User: The target is a plant non-specific lipid-transfer protein.

Its sequence: MAVTKLALVGSMMACMMITCSYGESTLTCEQVTVWLLPCIPYGIFGGNVSSLCCQGVYSLNAAYKNGDDRRGACQCIKDRAALIPGIDYNYVNEVPEKCGTKCPFKVYPSTNCSAVN

My starting 92-residue minibinder: NKKKRKKFLIKKIKELLKKDPKLKEKLGFYVEEIAEDEDDTEDDIEILSMIYYFLIFEERLKNEISEEEAEKDIELFMKVLKKAFEKRKKKQ

A model of the two together, with the target as the first chain:
């Protein structure tokens, strides 16, 4: 009984050491971008937030594991929004609330994403 | 206003795809299916916007990422695109 439990614990720890990257963000800017692509029309024109946009927001929120993920996503959104002519940051920042979610951070050109919790 | 936006997006997407035959092979079907559809829906605009801005971002990154990273970006995008297109078909 004790030998079996010790072997299981050892196997689990070896698997974690081989396959896990603790403390590293696995959320990539490409994943953030692809999930939020459907939101760009709202960010430019306002109007109605589509179900595709909200599904992307839900996927992004579910992917956050820690504060490093939120800081990384903040920086990614800030950098990619700057590439979009006509983007309105007030529209961008309305999306989480309009999707019925709590907005973890606001993104403006002046936002210091390193300070996001 | 949707008709004008749809025409603009299709024109810009086709210009970008001429530069990249690999992406044209993967994305061309979706663009042509929407272009042949006479209905100008919000779903059409959203799918075309997704394709357009994906192509814009990949063009800006092409000299900064490896071919392997670019292929992973395409795989991620294709998953989202297929889901959006299937949802569009169910509404029709």

What is the site like?

Advisor: It is mostly helical and largely hydrophobic, and faces mainly binder helices 3 and 4. All structures and binding outcomes here are computed, not measured.

User: Is Phe77Asp + Lys87His worth making in the binder?

Advisor: Probably not; binding is predicted to fall. Phe77 rests against target Val34 and Leu37, and Lys87 hydrogen-bonds to target Ser51. The variant has no reliable pose. Aspartate probably suits that greasy patch poorly, though either edit could be responsible.

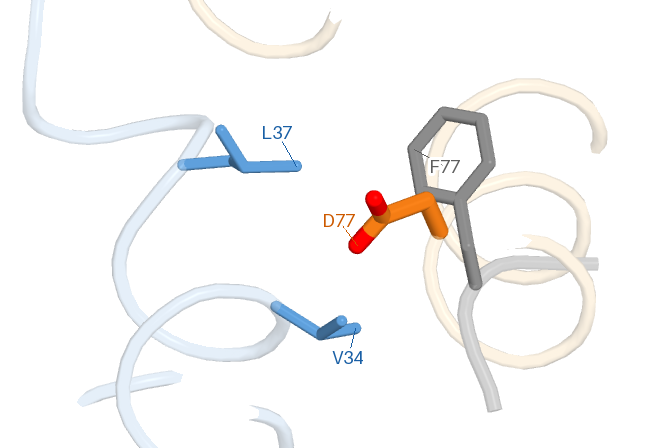
Phe77Asp beside target Val34 and Leu37, with the old side chain gray, the new orange and target residues blue. These views use one predicted model apiece and draw its polar contacts as dashes; only those that persist from model to model count as bonds in the text.

User: Would Tyr53Asp + Val80Ala be preferred?

Advisor: No, the starting design is predicted to bind better. Its Tyr53 contacts target Ile40 and Ile84, and its Val80 meets target Val34. The variant's placement is uncertain, but both edits remove nonpolar surface, plausibly weakening packing.

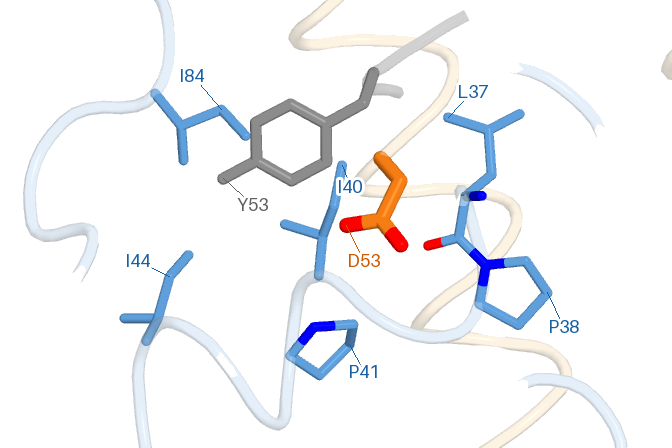
Tyr53Asp near target Ile40, Pro41 and Ile84.

User: I might order Arg5Trp. Better or worse?

Advisor: Better; predicted binding improves, making this the working design. Both side chains reach from binder helix 1 to target Phe45. Tryptophan's broad ring may suit that aromatic neighbour better.

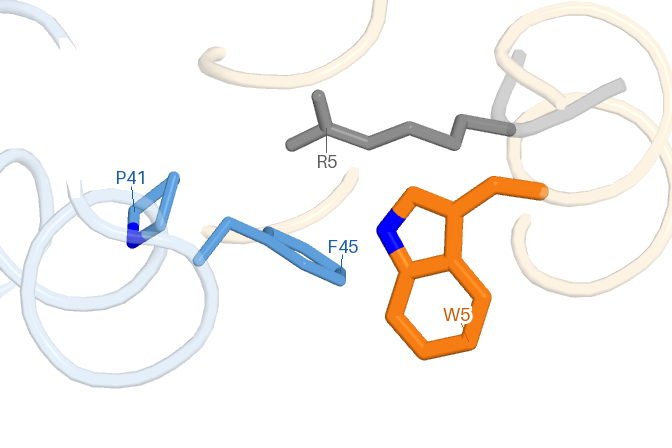
Arg5Trp with target Pro41 and Phe45.

User: Sort Trp5Phe + Phe57Leu: stronger, weaker or unchanged?

Advisor: Much weaker, by prediction, with no dependable pose. Trp5 contacts target Phe45, while Phe57 on helix 3 nestles among target Thr33, Leu37, Ile40, Arg80, Leu83 and Ile84. The smaller replacements may cover these surfaces less well.

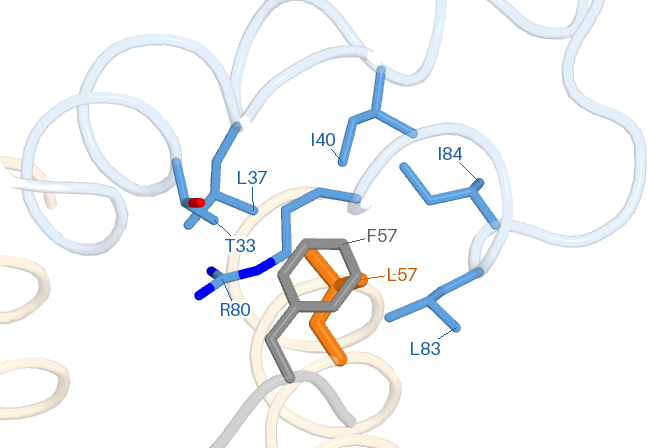
Phe57Leu among target Leu37, Ile40, Leu83 and Ile84.

User: Is Glu58Gln + Phe77His worthwhile?

Advisor: Probably not; a large loss is predicted. Glu58 lies near the like charge of target Glu30, and Phe77 touches target Leu37. The new contacts are uncertain, but a more polar ring may cost more than removing the repulsion gains.

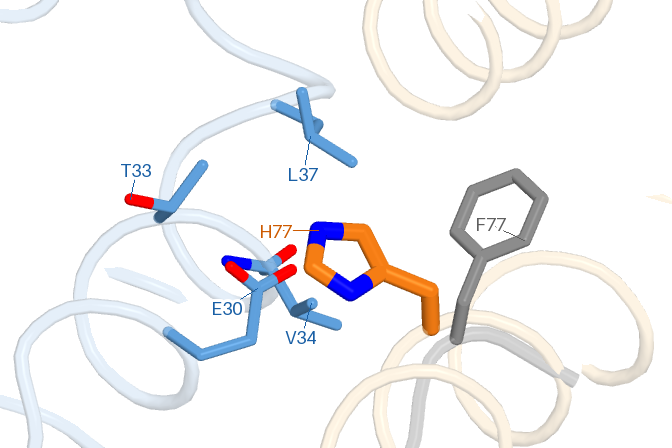
Phe77His overlaid on the earlier pose, near target Val34 and Leu37.

User: Would Glu46Phe + Ala84Val beat the working design?

Advisor: No, the working design is expected to bind far better. Glu46 hydrogen-bonds to target Ser50 and contacts target Pro38 and Leu52, the last of which Ala84 grazes. The variant cannot be placed confidently; crowding or a lost hydrogen bond could be why.

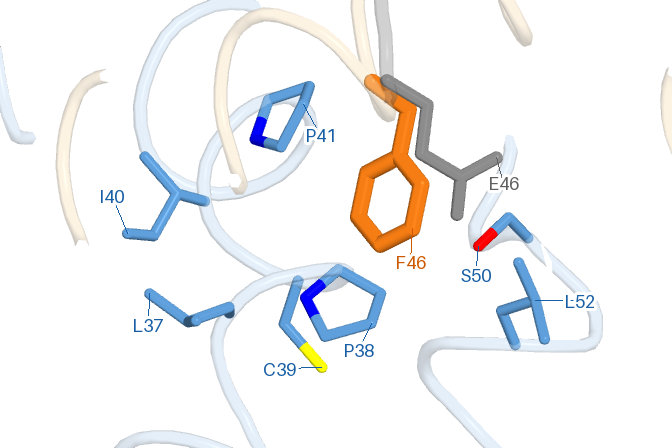
Glu46Phe near target Pro38, Ser50 and Leu52.

User: Does Arg60Asn + Leu76Tyr bind better or worse?

Advisor: Worse; predicted binding drops. On helix 4, Tyr76 keeps leucine's contact with target Gln31 and adds target Val34 and Trp35. However, Asn60 only brushes target Leu83, where arginine packs, and that loss may outweigh the additions.

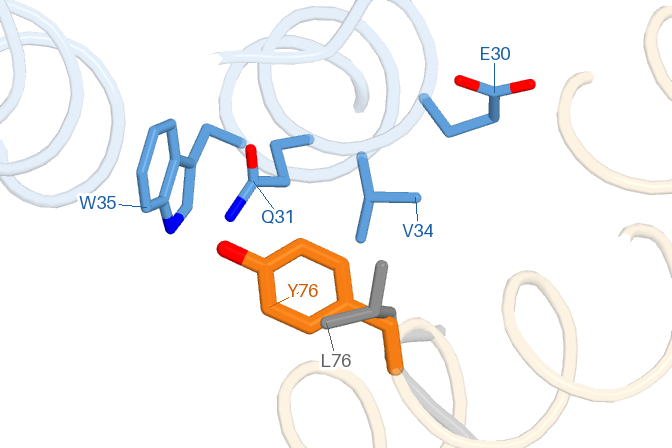
Leu76Tyr beside target Gln31, Val34 and Trp35.

User: Which bin for Phe54Leu + Leu61Lys?

Advisor: A much weaker predicted binder. On helix 3, Leu54 meets target Leu37 more fully than phenylalanine, while Lys61 still skims target Glu30 but loses target Arg80. Binder Tyr53 gains target Pro85, yet binder Phe57 loses target Ile40 and Ile84, suggesting a poorer seat for the helix.

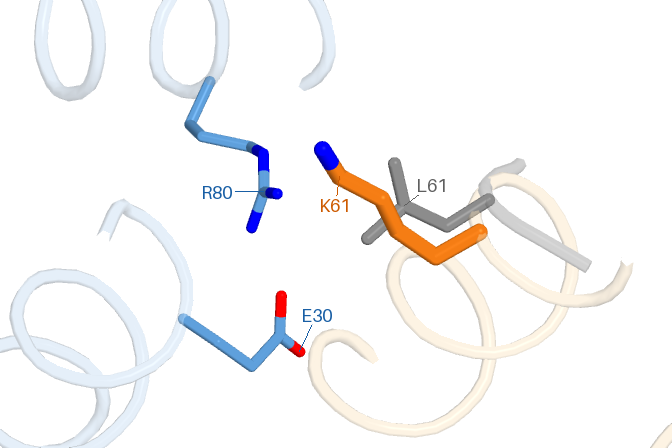
Leu61Lys with target Glu30 and Arg80.

User: I'm considering Glu69Lys + Val80Arg. Worth it?

Advisor: Probably, yes. A gain is predicted, and both helix 4 edits join the working design. Lys69 reaches target Thr28, where glutamate has no steady partner. Val80 touches only target Val34, whereas binder Arg80 lies against target Val34, Trp35 and Leu52 and hydrogen-bonds to their backbones. Its long stem and donor-rich tip seem well matched here, though neither edit is tested alone.

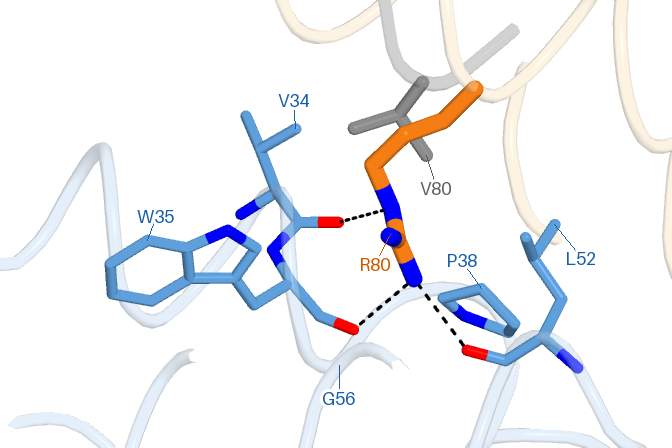
Val80Arg among target Val34, Trp35 and Leu52.

User: Would Ser49Asn be preferable?

Advisor: No, the working design has better predicted binding. Either residue contacts target Pro41, but the binder shifts, losing its Trp5 contact with target Phe45 and its Ile45 contact with target Pro41 while gaining others. A small side chain may fit best here.

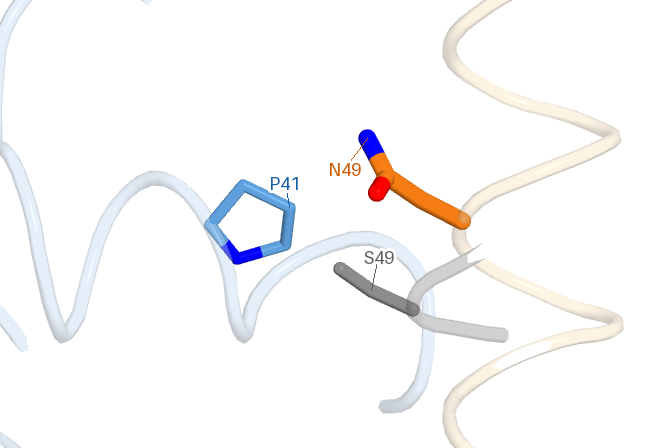
Ser49Asn beside target Pro41.

User: If I order Asn63Gly, should I expect better or worse?

Advisor: Far worse, by prediction. Neither residue steadily touches the target, yet binder Ile45, Met50 and Phe54 lose contacts with target Pro41, Leu52 and Val34, respectively. Local contacts don't explain this; glycine may destabilize helix 3.

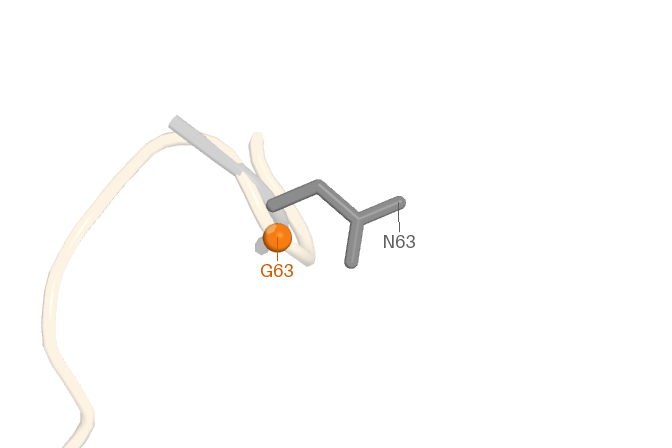
Asn63Gly with the old binder overlaid on the new pose and no target residue close enough to draw.

User: Classify Ser49Glu + Arg60Lys: stronger, weaker or unchanged?

Advisor: Weaker in the predictions. The positions keep their respective target partners, Pro41 and Leu83. Binder Tyr53 gains target Pro41 and Ile44, but binder Ile45 and Met50 lose packing. Enlarging position 49 may again be unhelpful, though the lysine could contribute.

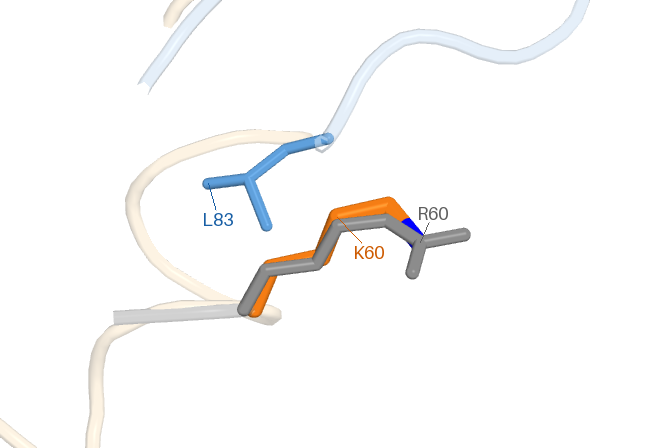
Arg60Lys near target Leu83, with the old binder overlaid on the new pose.

User: Is Lys69Gln + Ala84Val worth trying?

Advisor: Probably not; predicted binding falls sharply. Val84 packs more fully against target Leu52 than alanine does, but Gln69 gives up target Thr28 and only grazes target Glu30. Binder Met50 also loses target Leu52. Lost positive charge or displaced packing could be responsible.

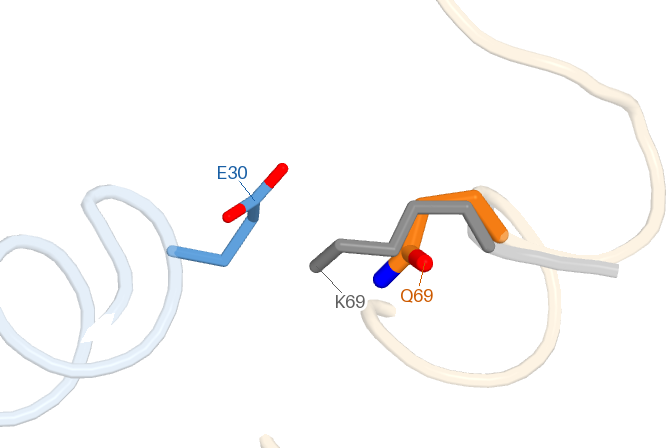
Lys69Gln near target Glu30, with the old binder overlaid on the new pose.

User: Would you favor Glu42Leu + Lys69Arg?

Advisor: No, the working design is modelled to bind far better. Leu42 on helix 3 loses glutamate's faint contact with target Asn48, and Arg69 meets target Thr28 as lysine does. These contacts leave so large a drop unexplained.

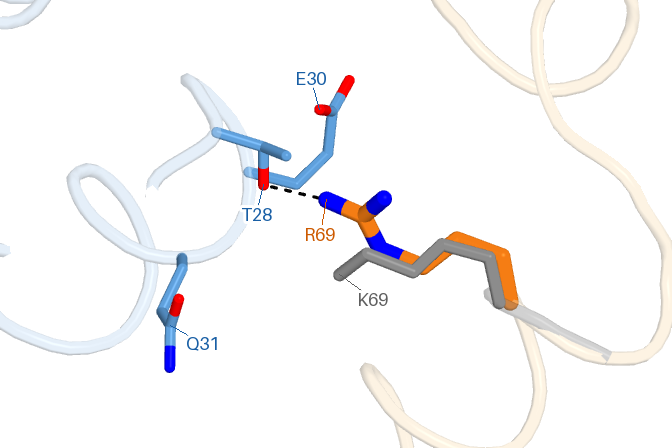
Lys69Arg near target Thr28, Glu30 and Gln31.

User: Is Asp73Phe + Glu75Asn a better or worse one to order?

Advisor: Better; computed binding improves, and both edits carry forward. Asp73 on helix 4 puts a negative charge beside target Glu30, whereas Phe73 packs against target Glu30, Thr33 and Val34. Binder position 75 has no steady contact either way. Less repulsion and more packing plausibly help, although the edits aren't separated. The gain comes despite binder Trp5 leaving target Phe45 and binder Glu46 losing its hydrogen bond to target Ser50.

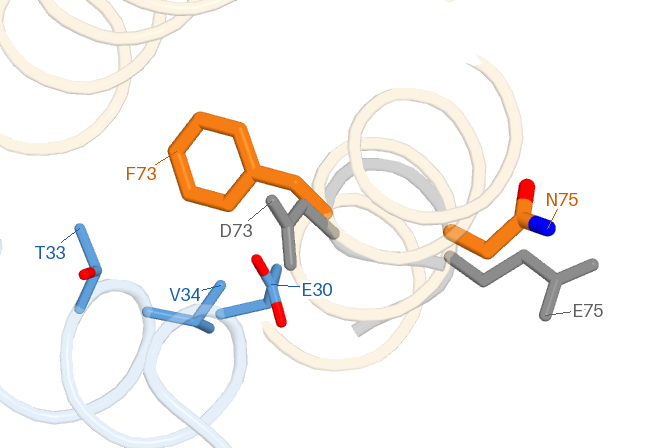
Asp73Phe + Glu75Asn with target Glu30, Thr33 and Val34, the old binder overlaid on the new pose.

User: Where does Met50Phe + Ile56Phe belong: stronger, weaker or unchanged?

Advisor: Stronger, by prediction, so both helix 3 edits stay. Phe50 keeps methionine's contacts with target Leu37 and Pro38 and adds target Leu52. Ile56 has no consistent partner, but Phe56 reaches target Leu83, Ile84 and Pro85. Either ring may help by covering more hydrophobic surface, even as binder Phe77 loses target Leu37.

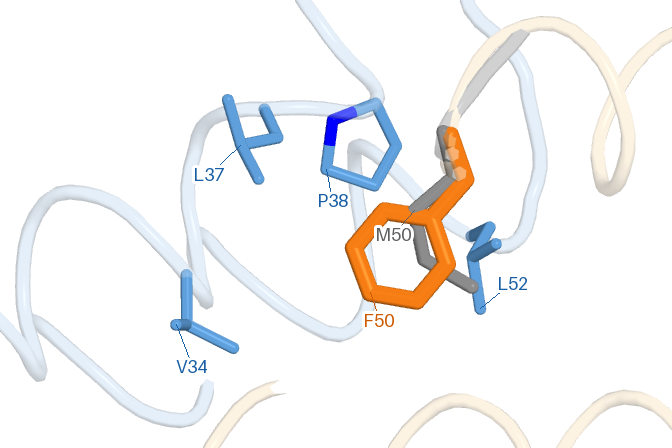
Met50Phe beside target Leu37, Pro38 and Leu52.

User: Which design is best overall?

Advisor: The one carrying Arg5Trp + Met50Phe + Ile56Phe + Glu69Lys + Asp73Phe + Glu75Asn + Val80Arg. It is predicted to bind far better than the start, with a confidently modelled interface.

Its sequence: NKKKWKKFLIKKIKELLKKDPKLKEKLGFYVEEIAEDEDDTEDDIEILSFIYYFLFFEERLKNEISEEKAEKFINLFMKRLKKAFEKRKKKQ

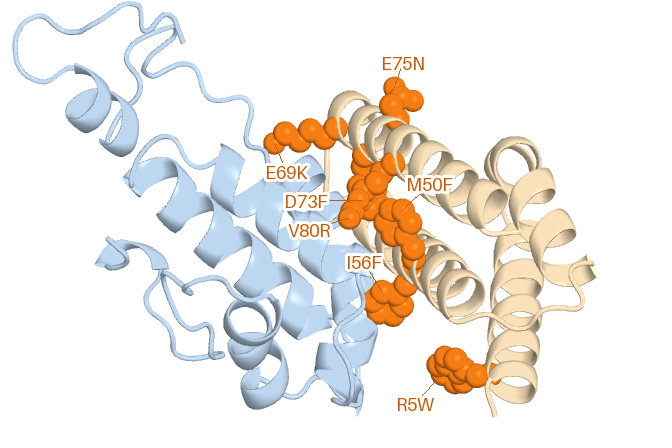
The final complex, with the target pale blue, the binder pale orange and changed side chains as orange spheres.

User: What does this target want from a binder?

Advisor: The predictions favor aromatic side chains across its hydrophobic face. On binder helix 3, Phe50 covers target Leu37, Pro38 and Leu52, Tyr53 covers target Ile40, Pro41 and Ile44, and Phe56 and Phe57 share target Leu83 and Ile84.

On binder helix 4, they favor Lys69 and Phe73 over acidic residues near target Glu30, and an arginine at 80 that reaches the target's backbone. Tryptophan at binder position 5 is favored when introduced, although its contact does not persist.

They disfavor enlarging binder Ser49 or putting glycine at 63. Designs that shrink binder Tyr53 or Phe57, make Phe77 polar, replace Arg60 or Lys69, or put valine at 84 also lose predicted binding, though those warnings all come from paired edits.